A tryptophan on a β-strand marks this site on PanM, the aspartate 1-decarboxylase autocleavage activator from Neiella. Nearby, a helix ends in a loop bearing tyrosine, proline and a run of charged residues.

Target sequence: MRLSVQPLQQITPALCQDLAKLPLPEGVDDIESWLQEQQSDVWLATFNAKYIGLLLLSSRQQQLHIDWLVVREATRRRGVGRYLLEQAIAAYPDKETVVAGKDGAIPQLQQYGFLTALGFSDQGHGRWLKAW

Starting minibinder, 94 residues: MSKKEEKRVKRVRKVMKKGLKTLKKIAKGEDVPEADFQQTLFVIRRLFRNKANYPKAPKSEKELVKEKKKALKELEKALKKAEKELKKQKKKSQ

Predicted structure:
């Protein structure tokens, strides 16, 4: 398959090398250790055996939170970020909403109206909400 | 049962049915995309509160084979559980 989305299964050198090419949160020095300590669910987009997208989801009660969502800059026009999020949230049928925050958890996609296109509603104060 | 909770139950049931279809394809020996298998396994583990540990180092081929066998056992348990749950739901609706 050319483009696929799956949860993190194992931490490999190839994964860490590919993630190093993505914008990661400040303070991430050792990607392997960072992934090992993750409390968030880790979702990955893969294209031609390369990891090109990363999504971190945490959950509280009936709601998901996007802790981080990034894709390779070259692939943004191809809808990878949309596909990654849509595939991931389909694995949480027991949840009702997903929230994106003000703090730039989606740093590459905010400037293109990505959240509005995905059906997020602006709740004010930098908080965006999508229900299903 | 509220309308909101009824919708949630229906969504969960739909995802469980999709997972069972994926498991049946694997059991028949059909070539199922790895991502579909991993998504199904994640849903089953999450709904039954089985958390996965992320290993610190690359796994050997021997460790990968062992993990795949463990995952297949989890799929067998999930199938039994899903069949029991469907049977239980039929009893409630009668």
């Amino acid at each position: 398959m050319r483009l696929s989305v799956q949860p993190l299964q194992q931490i490999t050198p190839a994964l860490c090398q590919d993630l190093a090419k993505l914008p990661l949160p400040e303070g991430v020095d050792d990607i392997e250790s960072w992934l090992q300590e993750q409390q968030s669910d880790v979702w990955l987009a893969t294209f031609n055996a390369k990891y090109i997208g990363l999504l971190l989801l945490s959950s509280r009660q009936q709601q998901l939170h996007i802790d981080w969502l990034v894709v390779r800059e070259a692939t943004r026009r191809r809808g990878v970020g949309r596909y990654l999020l849509e595939q991931a949230i389909a694995a949480y049928p027991d949840k009702e909403t997903v929230v994106a925050g003000k703090d730039g958890a989606i740093p590459q996609l905010q400037q293109y109206g990505f959240l509005t296109a995905l059906g997020f509603s602006d709740q004010g104060h930098g908080r965006w909400l999508k229900a299903w | 049962m509220s309308k909101k909770e009824e919708k949630r139950v229906k969504r969960v049931r739909k995802v469980m049915k999709k997972g069972l279809k994926t498991l049946k394809k694997i059991a028949k020996g059909e070539d199922v995309p790895e991502a579909d298998f991993q998504q199904t396994l994640f849903v089953i583990r999450r709904l039954f509160r089985n958390k996965a540990n992320y290993p610190k180092a690359p796994k050997s081929e021997k460790e990968l084979v062992k993990e795949k066998k463990k995952a297949l056992k989890e799929l067998e348990k999930a199938l039994k559980k899903a069949e029991k749950e469907l049977k239980k739901q039929k009893k409630k609706s009668q």

All structures and outcomes here are computed predictions, and none comes from an experiment.

At the start, binder helix 2 sets Phe42 against the target's Trp43, Pro7, Asp41, Ala91 and Tyr92, with the binder's Gln39 and Arg46 making polar contacts on either side. Helix 1 follows the target loop from Pro93 to Glu96. Each step edits the current lead, the best binder so far.

Step 1 combines Val12Ile, Val15Ile and Phe42Asn, and predicted affinity decreases sharply. The binder no longer has a reliable placement. Both valines pack against target Pro93 in the lead. Losing the central aromatic ring is a plausible cause, but the bulkier isoleucines may contribute.

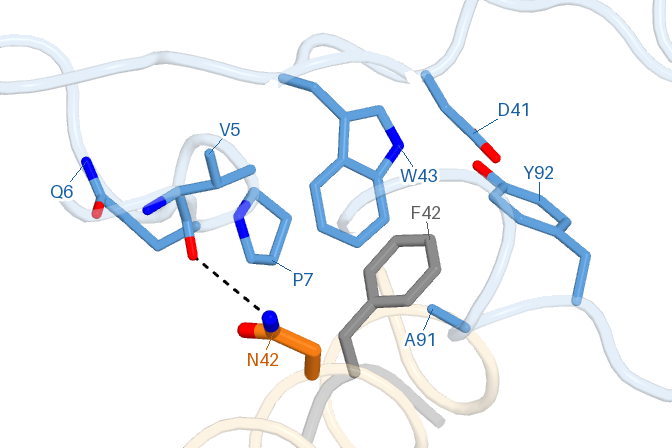
Phe42Asn near target Pro7, Trp43 and Tyr92, with the old side chain gray, the new one orange and target residues blue. Only one of the repeated predictions is pictured each time, with dashes for its possible hydrogen bonds; a bond that most other predictions lack is treated as absent in the text.

Step 2, Val15Arg with Val43Glu and Leu64Asn, is predicted to diminish binding greatly. No credible complex emerges. Charges replace the valines that meet target Pro93 and Ala91, probably a poor match for those nonpolar surfaces, though no edit is isolated.

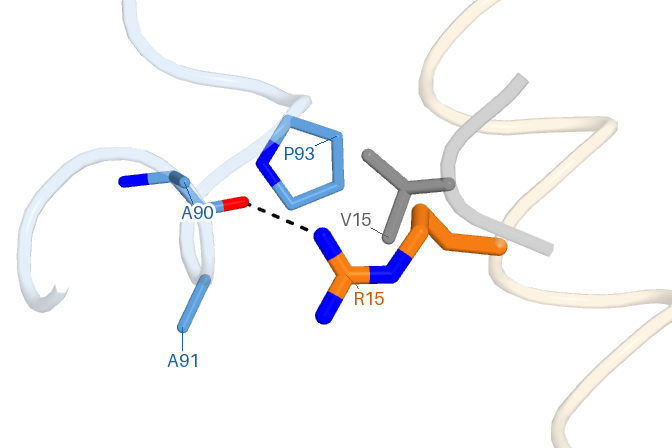
Val15Arg beside target Ala90, Ala91 and Pro93.

In step 3, Asn53Gly, Tyr54Phe and Glu67Asn are predicted to be harmless, with no gain to carry forward. Binder position 54 loses its packing on target Leu8, which suggests that contact is dispensable. The other two positions have no lasting target contact before or after.

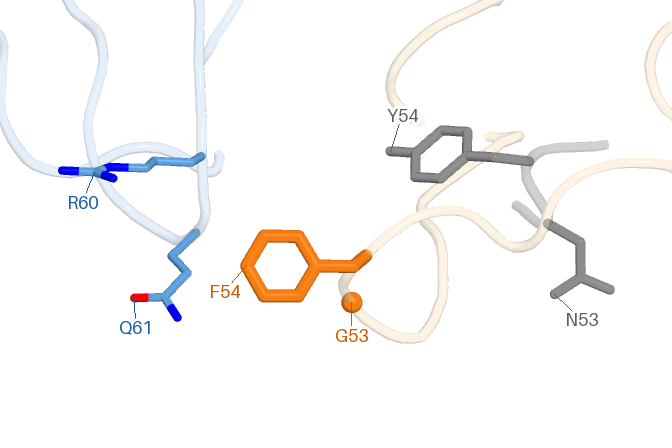
Tyr54Phe and Asn53Gly near target Arg60 and Gln61, with the old binder overlaid on the new pose.

Step 4 makes Phe42His alone, and predicted affinity decreases. Histidine still rests on target Pro7, Asp41 and Trp43, but exchanges packing on Ala91 and Tyr92 for a hydrogen bond to Tyr92. In this setting, the polar bond apparently does not repay the lost nonpolar contact.

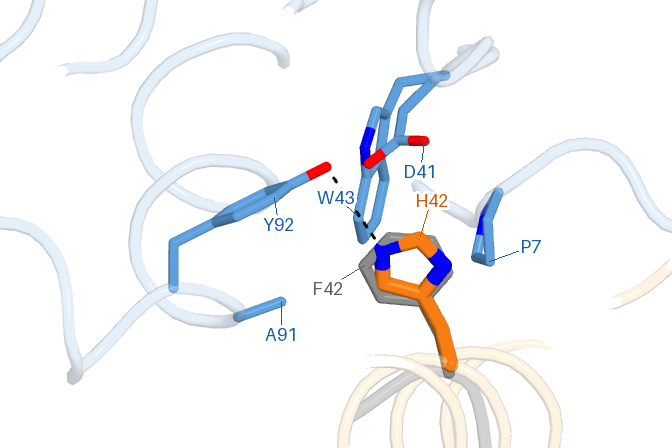
Phe42His among target Trp43, Ala91 and Tyr92.

Step 5, Lys68Ala, is predicted to boost binding. Neither side chain at this helix 3 position holds a target contact, and binder Tyr54 comes off target Leu8, so the contacts do not explain the gain. This variant becomes the current lead.

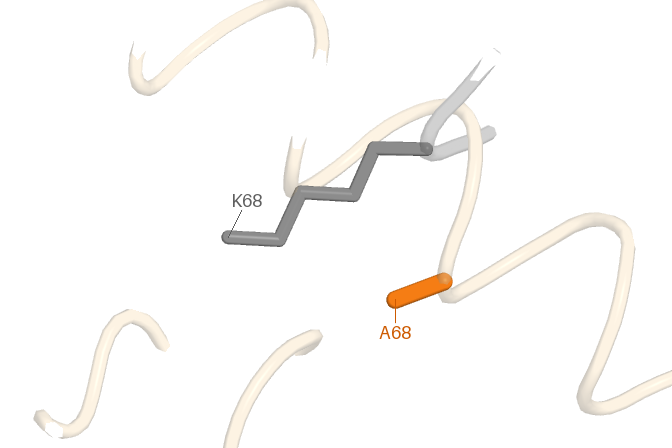
Lys68Ala, with the old binder overlaid on the new pose and no target residue close enough to draw.

With Ala35Gln in step 6, predicted affinity is essentially unchanged. Alanine only grazes target Ser4, Val5 and Gln6, whereas glutamine packs along them and hydrogen-bonds to the target's Val5 backbone and Tyr83. The added contacts bring no clear benefit, and the edit is dropped.

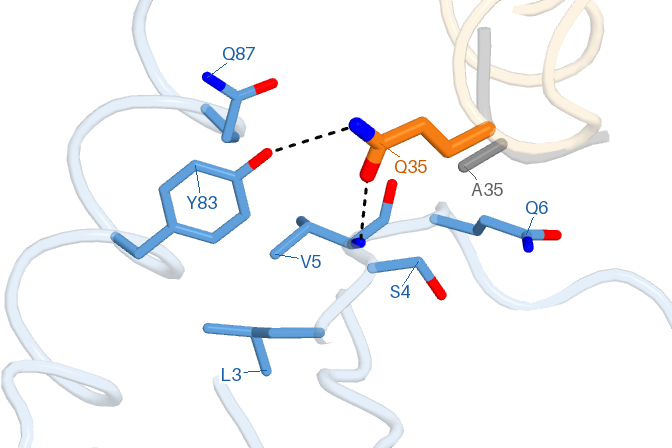
Ala35Gln alongside target Ser4, Val5, Gln6 and Tyr83.

Step 7, Gln38Ala, is predicted to be harmless. Alanine packs against target Pro7 and Gln9 but gives up the hydrogen bond to Gln9, and binder Gln39 loses its bond to target Gln87. Neither bond seems essential. The lead keeps Gln38.

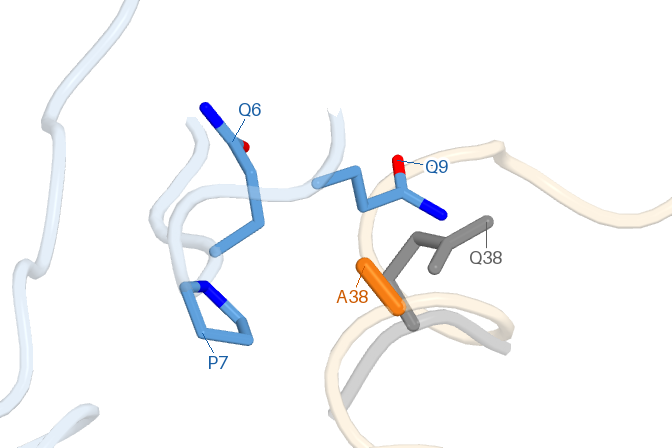
Gln38Ala next to target Gln6, Pro7 and Gln9.

Step 8 brings Arg8Gln, Ala35Arg and Gln39Tyr, a set predicted to be very harmful. Binder position 8 loses its salt bridge to target Glu96 and most of its contact with Asp94. The new arginine lies on target Ser4 and Gln6. The tyrosine gives up the target's Val5 backbone, packing on Trp43 and bonding to the Gln87 backbone. Any of these changes could contribute.

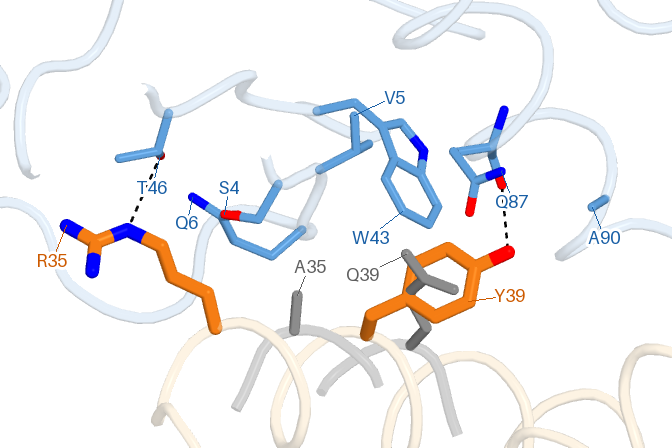
Gln39Tyr and Ala35Arg with target Ser4, Gln6, Trp43 and Gln87.

Step 9 introduces Arg11Gln, Val12Glu and Phe42Leu, and predicted affinity decreases steeply. The binder's position becomes uncertain. In the lead, Arg11 hydrogen-bonds to the target backbone at Pro93, Lys95 and Trp132. Shortening it, charging its neighbor and removing the central ring may weaken both contacting helices at once.

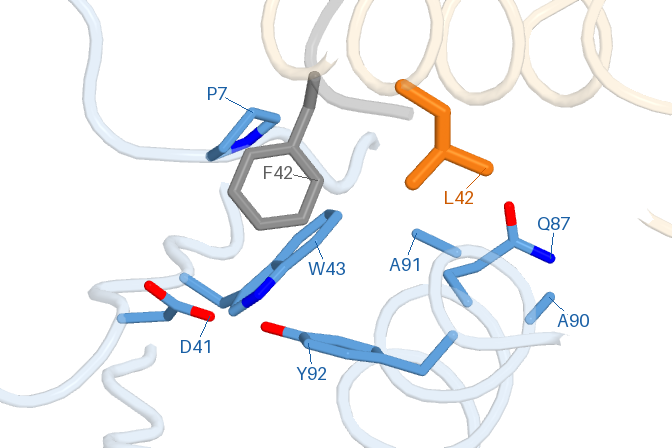
Phe42Leu near target Pro7, Trp43 and Tyr92, with the variant overlaid on the earlier design's pose.

Arg8Lys, Arg11Trp and Leu47Pro, in step 10, are predicted to diminish binding severely. No dependable docking remains. Two arginines that hold the target loop are replaced, and proline may distort helix 2, but these effects cannot be separated.

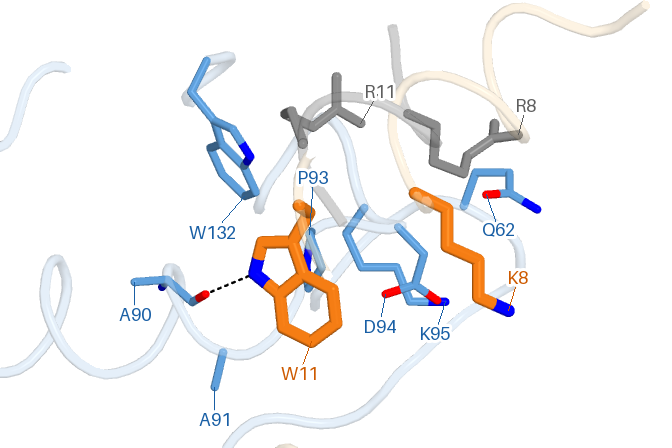
Arg11Trp and Arg8Lys by target Pro93, Asp94, Lys95 and Trp132.

Step 11 joins Gln38Asn, Gln39Asn and Leu47Lys and is predicted to be strongly harmful. The complex is too uncertain to read. The shorter amides may fall short of target Gln9, Val5 and Gln87, though the added lysine could also matter.

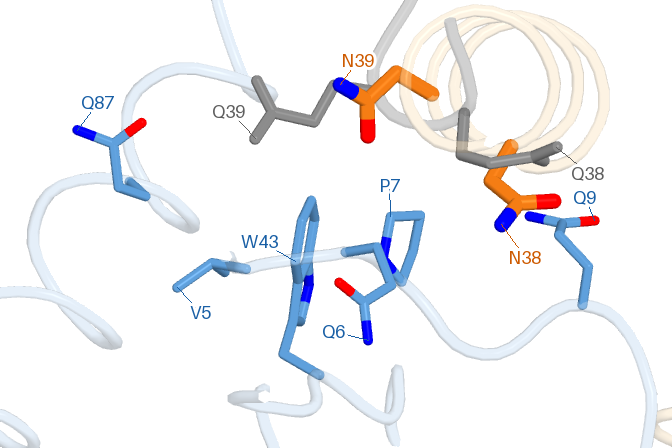
Gln38Asn and Gln39Asn with target Val5, Gln9 and Gln87.

In step 12, the sole edit is Gln39Glu, and predicted affinity decreases greatly. Hydrogen bonds to the target's Val5 backbone and Gln87 give way to glancing contact with Pro7 and Gln87. Glutamate has nearly the shape of glutamine, so the likely problem is its negative charge or its inability to donate a hydrogen bond.

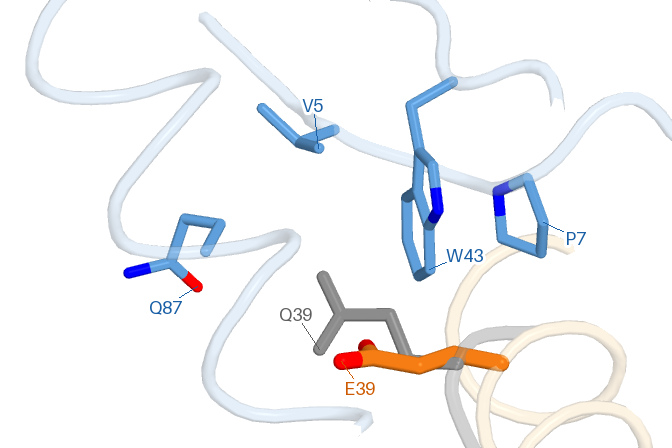
Gln39Glu amid target Val5, Pro7, Trp43 and Gln87.

Step 13, Gln39Trp, leaves predicted affinity about level and is not kept. The bond to target Val5 goes, but the indole packs against Trp43, Ala90 and Ala91 and bonds to the Gln87 backbone. Elsewhere, binder Arg8 loses its salt bridge to target Glu96. Position 39 seems to have room for a large hydrogen-bond donor.

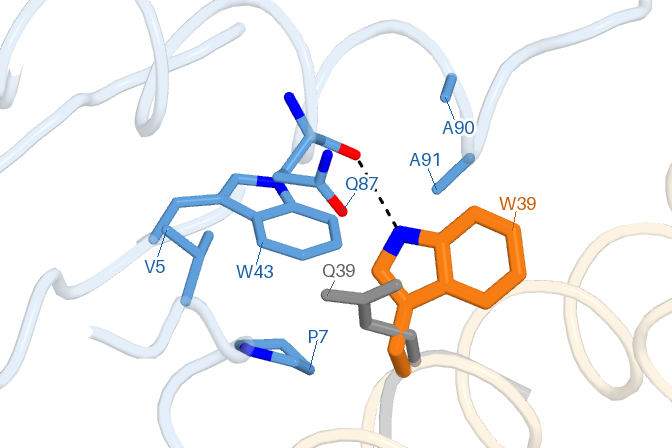
Gln39Trp with target Trp43, Gln87, Ala90 and Ala91.

Val15Met, step 14, is predicted to be harmful. Methionine meets target Pro93 just as valine does, while binder Gln39 loses its bond to target Gln87. That loss is tolerated in step 7, so the contacts offer no clear explanation.

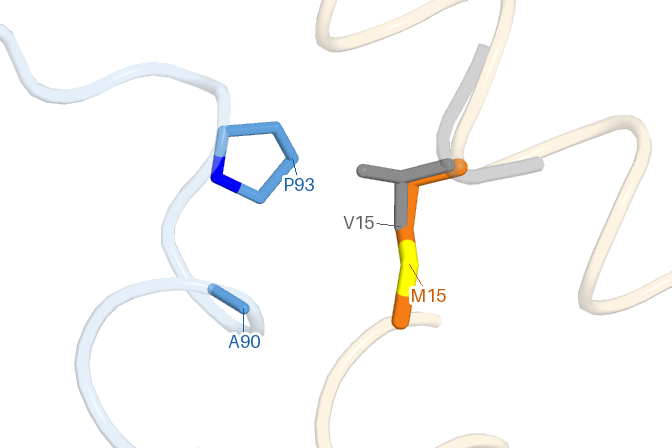
Val15Met beside target Ala90 and Pro93.

Step 15 makes Arg46Gln, which is predicted to diminish binding. Packing on target Tyr92 persists, but the bond to the Ala91 backbone disappears and the salt bridge to Asp94 becomes a hydrogen bond. A new salt bridge from binder Arg49 to target Asp41 does not make up the difference. Position 46 may benefit from a charge pair with the loop.

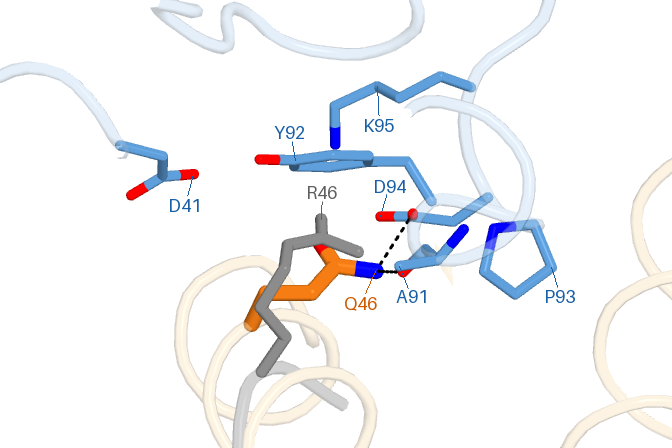
Arg46Gln near target Ala91, Tyr92, Asp94 and Lys95.

Step 16 combines Gln39Arg, Phe42His and Arg46Glu, and predicted affinity increases. Binder Arg39 keeps the bond to the target's Val5 backbone and trades the Gln87 bond for packing on Trp43, an aromatic surface that suits a flat, cationic side chain. Binder His42 leaves target Pro7 but packs on Asp41, Trp43, Ala91 and Tyr92, also hydrogen-bonding to the tyrosine.

Binder Glu46 gives up target Ala91 and Asp94 and sits near the like charge of Asp41, yet it forms a salt bridge with Lys95, which the old arginine presumably repels. Since Phe42His alone is predicted to be harmful, its partners either outweigh it or change its fit. All three edits join Lys68Ala in the current lead.

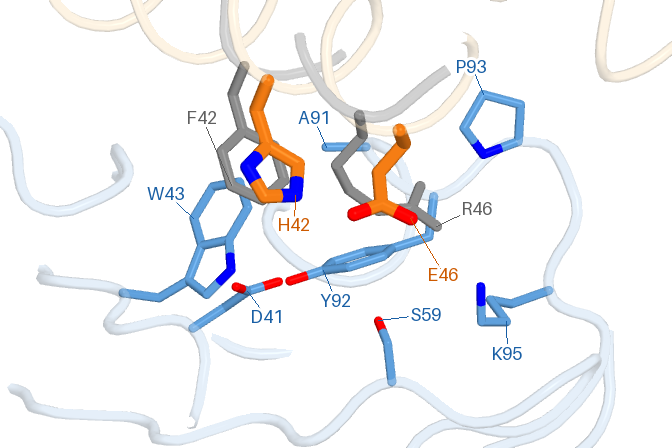
Phe42His and Arg46Glu with target Asp41, Trp43, Tyr92 and Lys95.

Step 17, Lys25Arg, is predicted to be highly harmful. Neither residue engages the target steadily. Although helix 1 gains some packing, binder Glu61 loses a hydrogen bond to target Gln62, and binder Glu46 approaches the negative charge of target Asp94. The effect may be an indirect shift in pose.

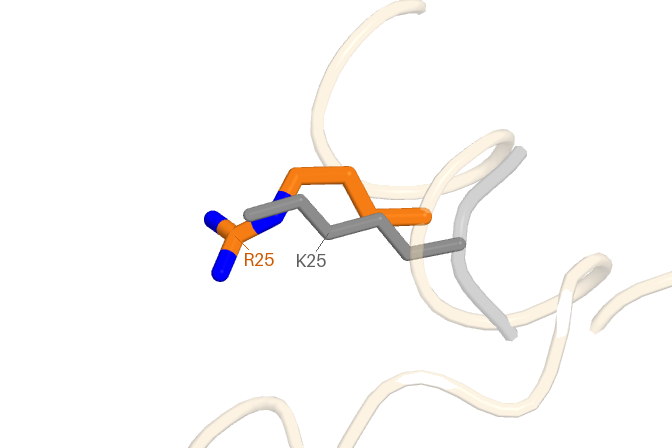
Lys25Arg, with no target residue near enough to draw.

With Thr22Val, Phe48Tyr and Gln89Glu in step 18, predicted affinity decreases drastically. The binder finds no well-defined placement. None of these positions has a stable target contact in the lead, so the interface does not account for the result.

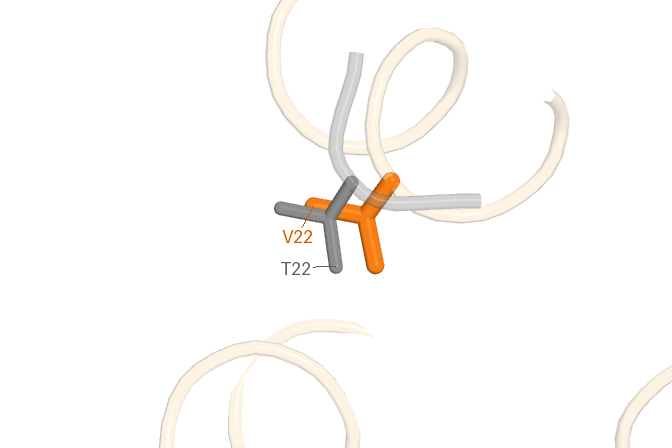
Thr22Val, with no target residue in drawing range.

Step 19, Leu79Thr, is predicted to diminish binding greatly. This helix 3 position has no steady hold on the target in either form. As in step 17, binder Glu61 loses target Gln62 and binder Glu46 nears target Asp94. Threonine, smaller and less suited to helices, may disturb the binder's own packing.

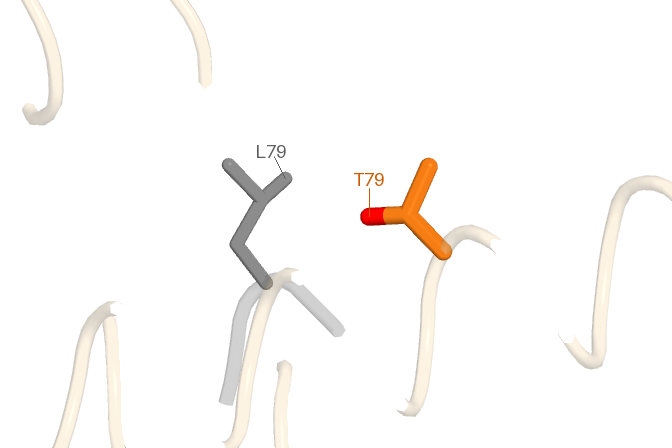
Leu79Thr, with the old binder overlaid on the new pose and no target residue close enough to show.

The best design overall is the lead from step 16, carrying Gln39Arg, Phe42His, Arg46Glu and Lys68Ala. Its interface is modelled with confidence, and its predicted binding is far better than the start's.

Final sequence: MSKKEEKRVKRVRKVMKKGLKTLKKIAKGEDVPEADFQRTLHVIRELFRNKANYPKAPKSEKELVKEAKKALKELEKALKKAEKELKKQKKKSQ

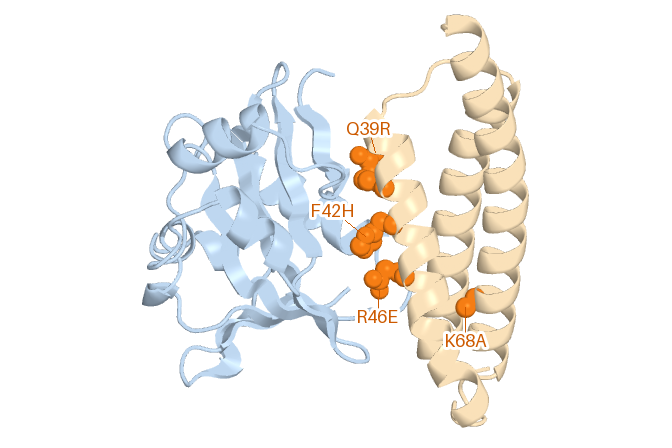
The whole final complex, with the target pale blue, the binder pale orange and side chains that differ from the start as orange spheres.

The predictions favor an interface carried by binder positions 39, 42 and 46. Position 39 prefers a long hydrogen-bond donor near target Val5 and Trp43: glutamine, tryptophan or, in the final combination, arginine. Position 42 suits a ring against target Trp43 and Tyr92, with histidine favored only alongside the binder's Arg39 and Glu46. Position 46 does best with a charge that pairs with target Asp94 or Lys95. On helix 1, the favored designs retain Arg8 for target Glu96 and Arg11 for the loop backbone, although neither is tested alone.

The predictions disfavor glutamate at binder position 39, glutamine at 46 and methionine at 15, as well as combinations that remove the ring at 42 or put charges in place of the valines facing target Ala91 and Pro93. They also favor keeping the binder's Lys25 and Leu79, where single edits carry large predicted costs without any steady target contact.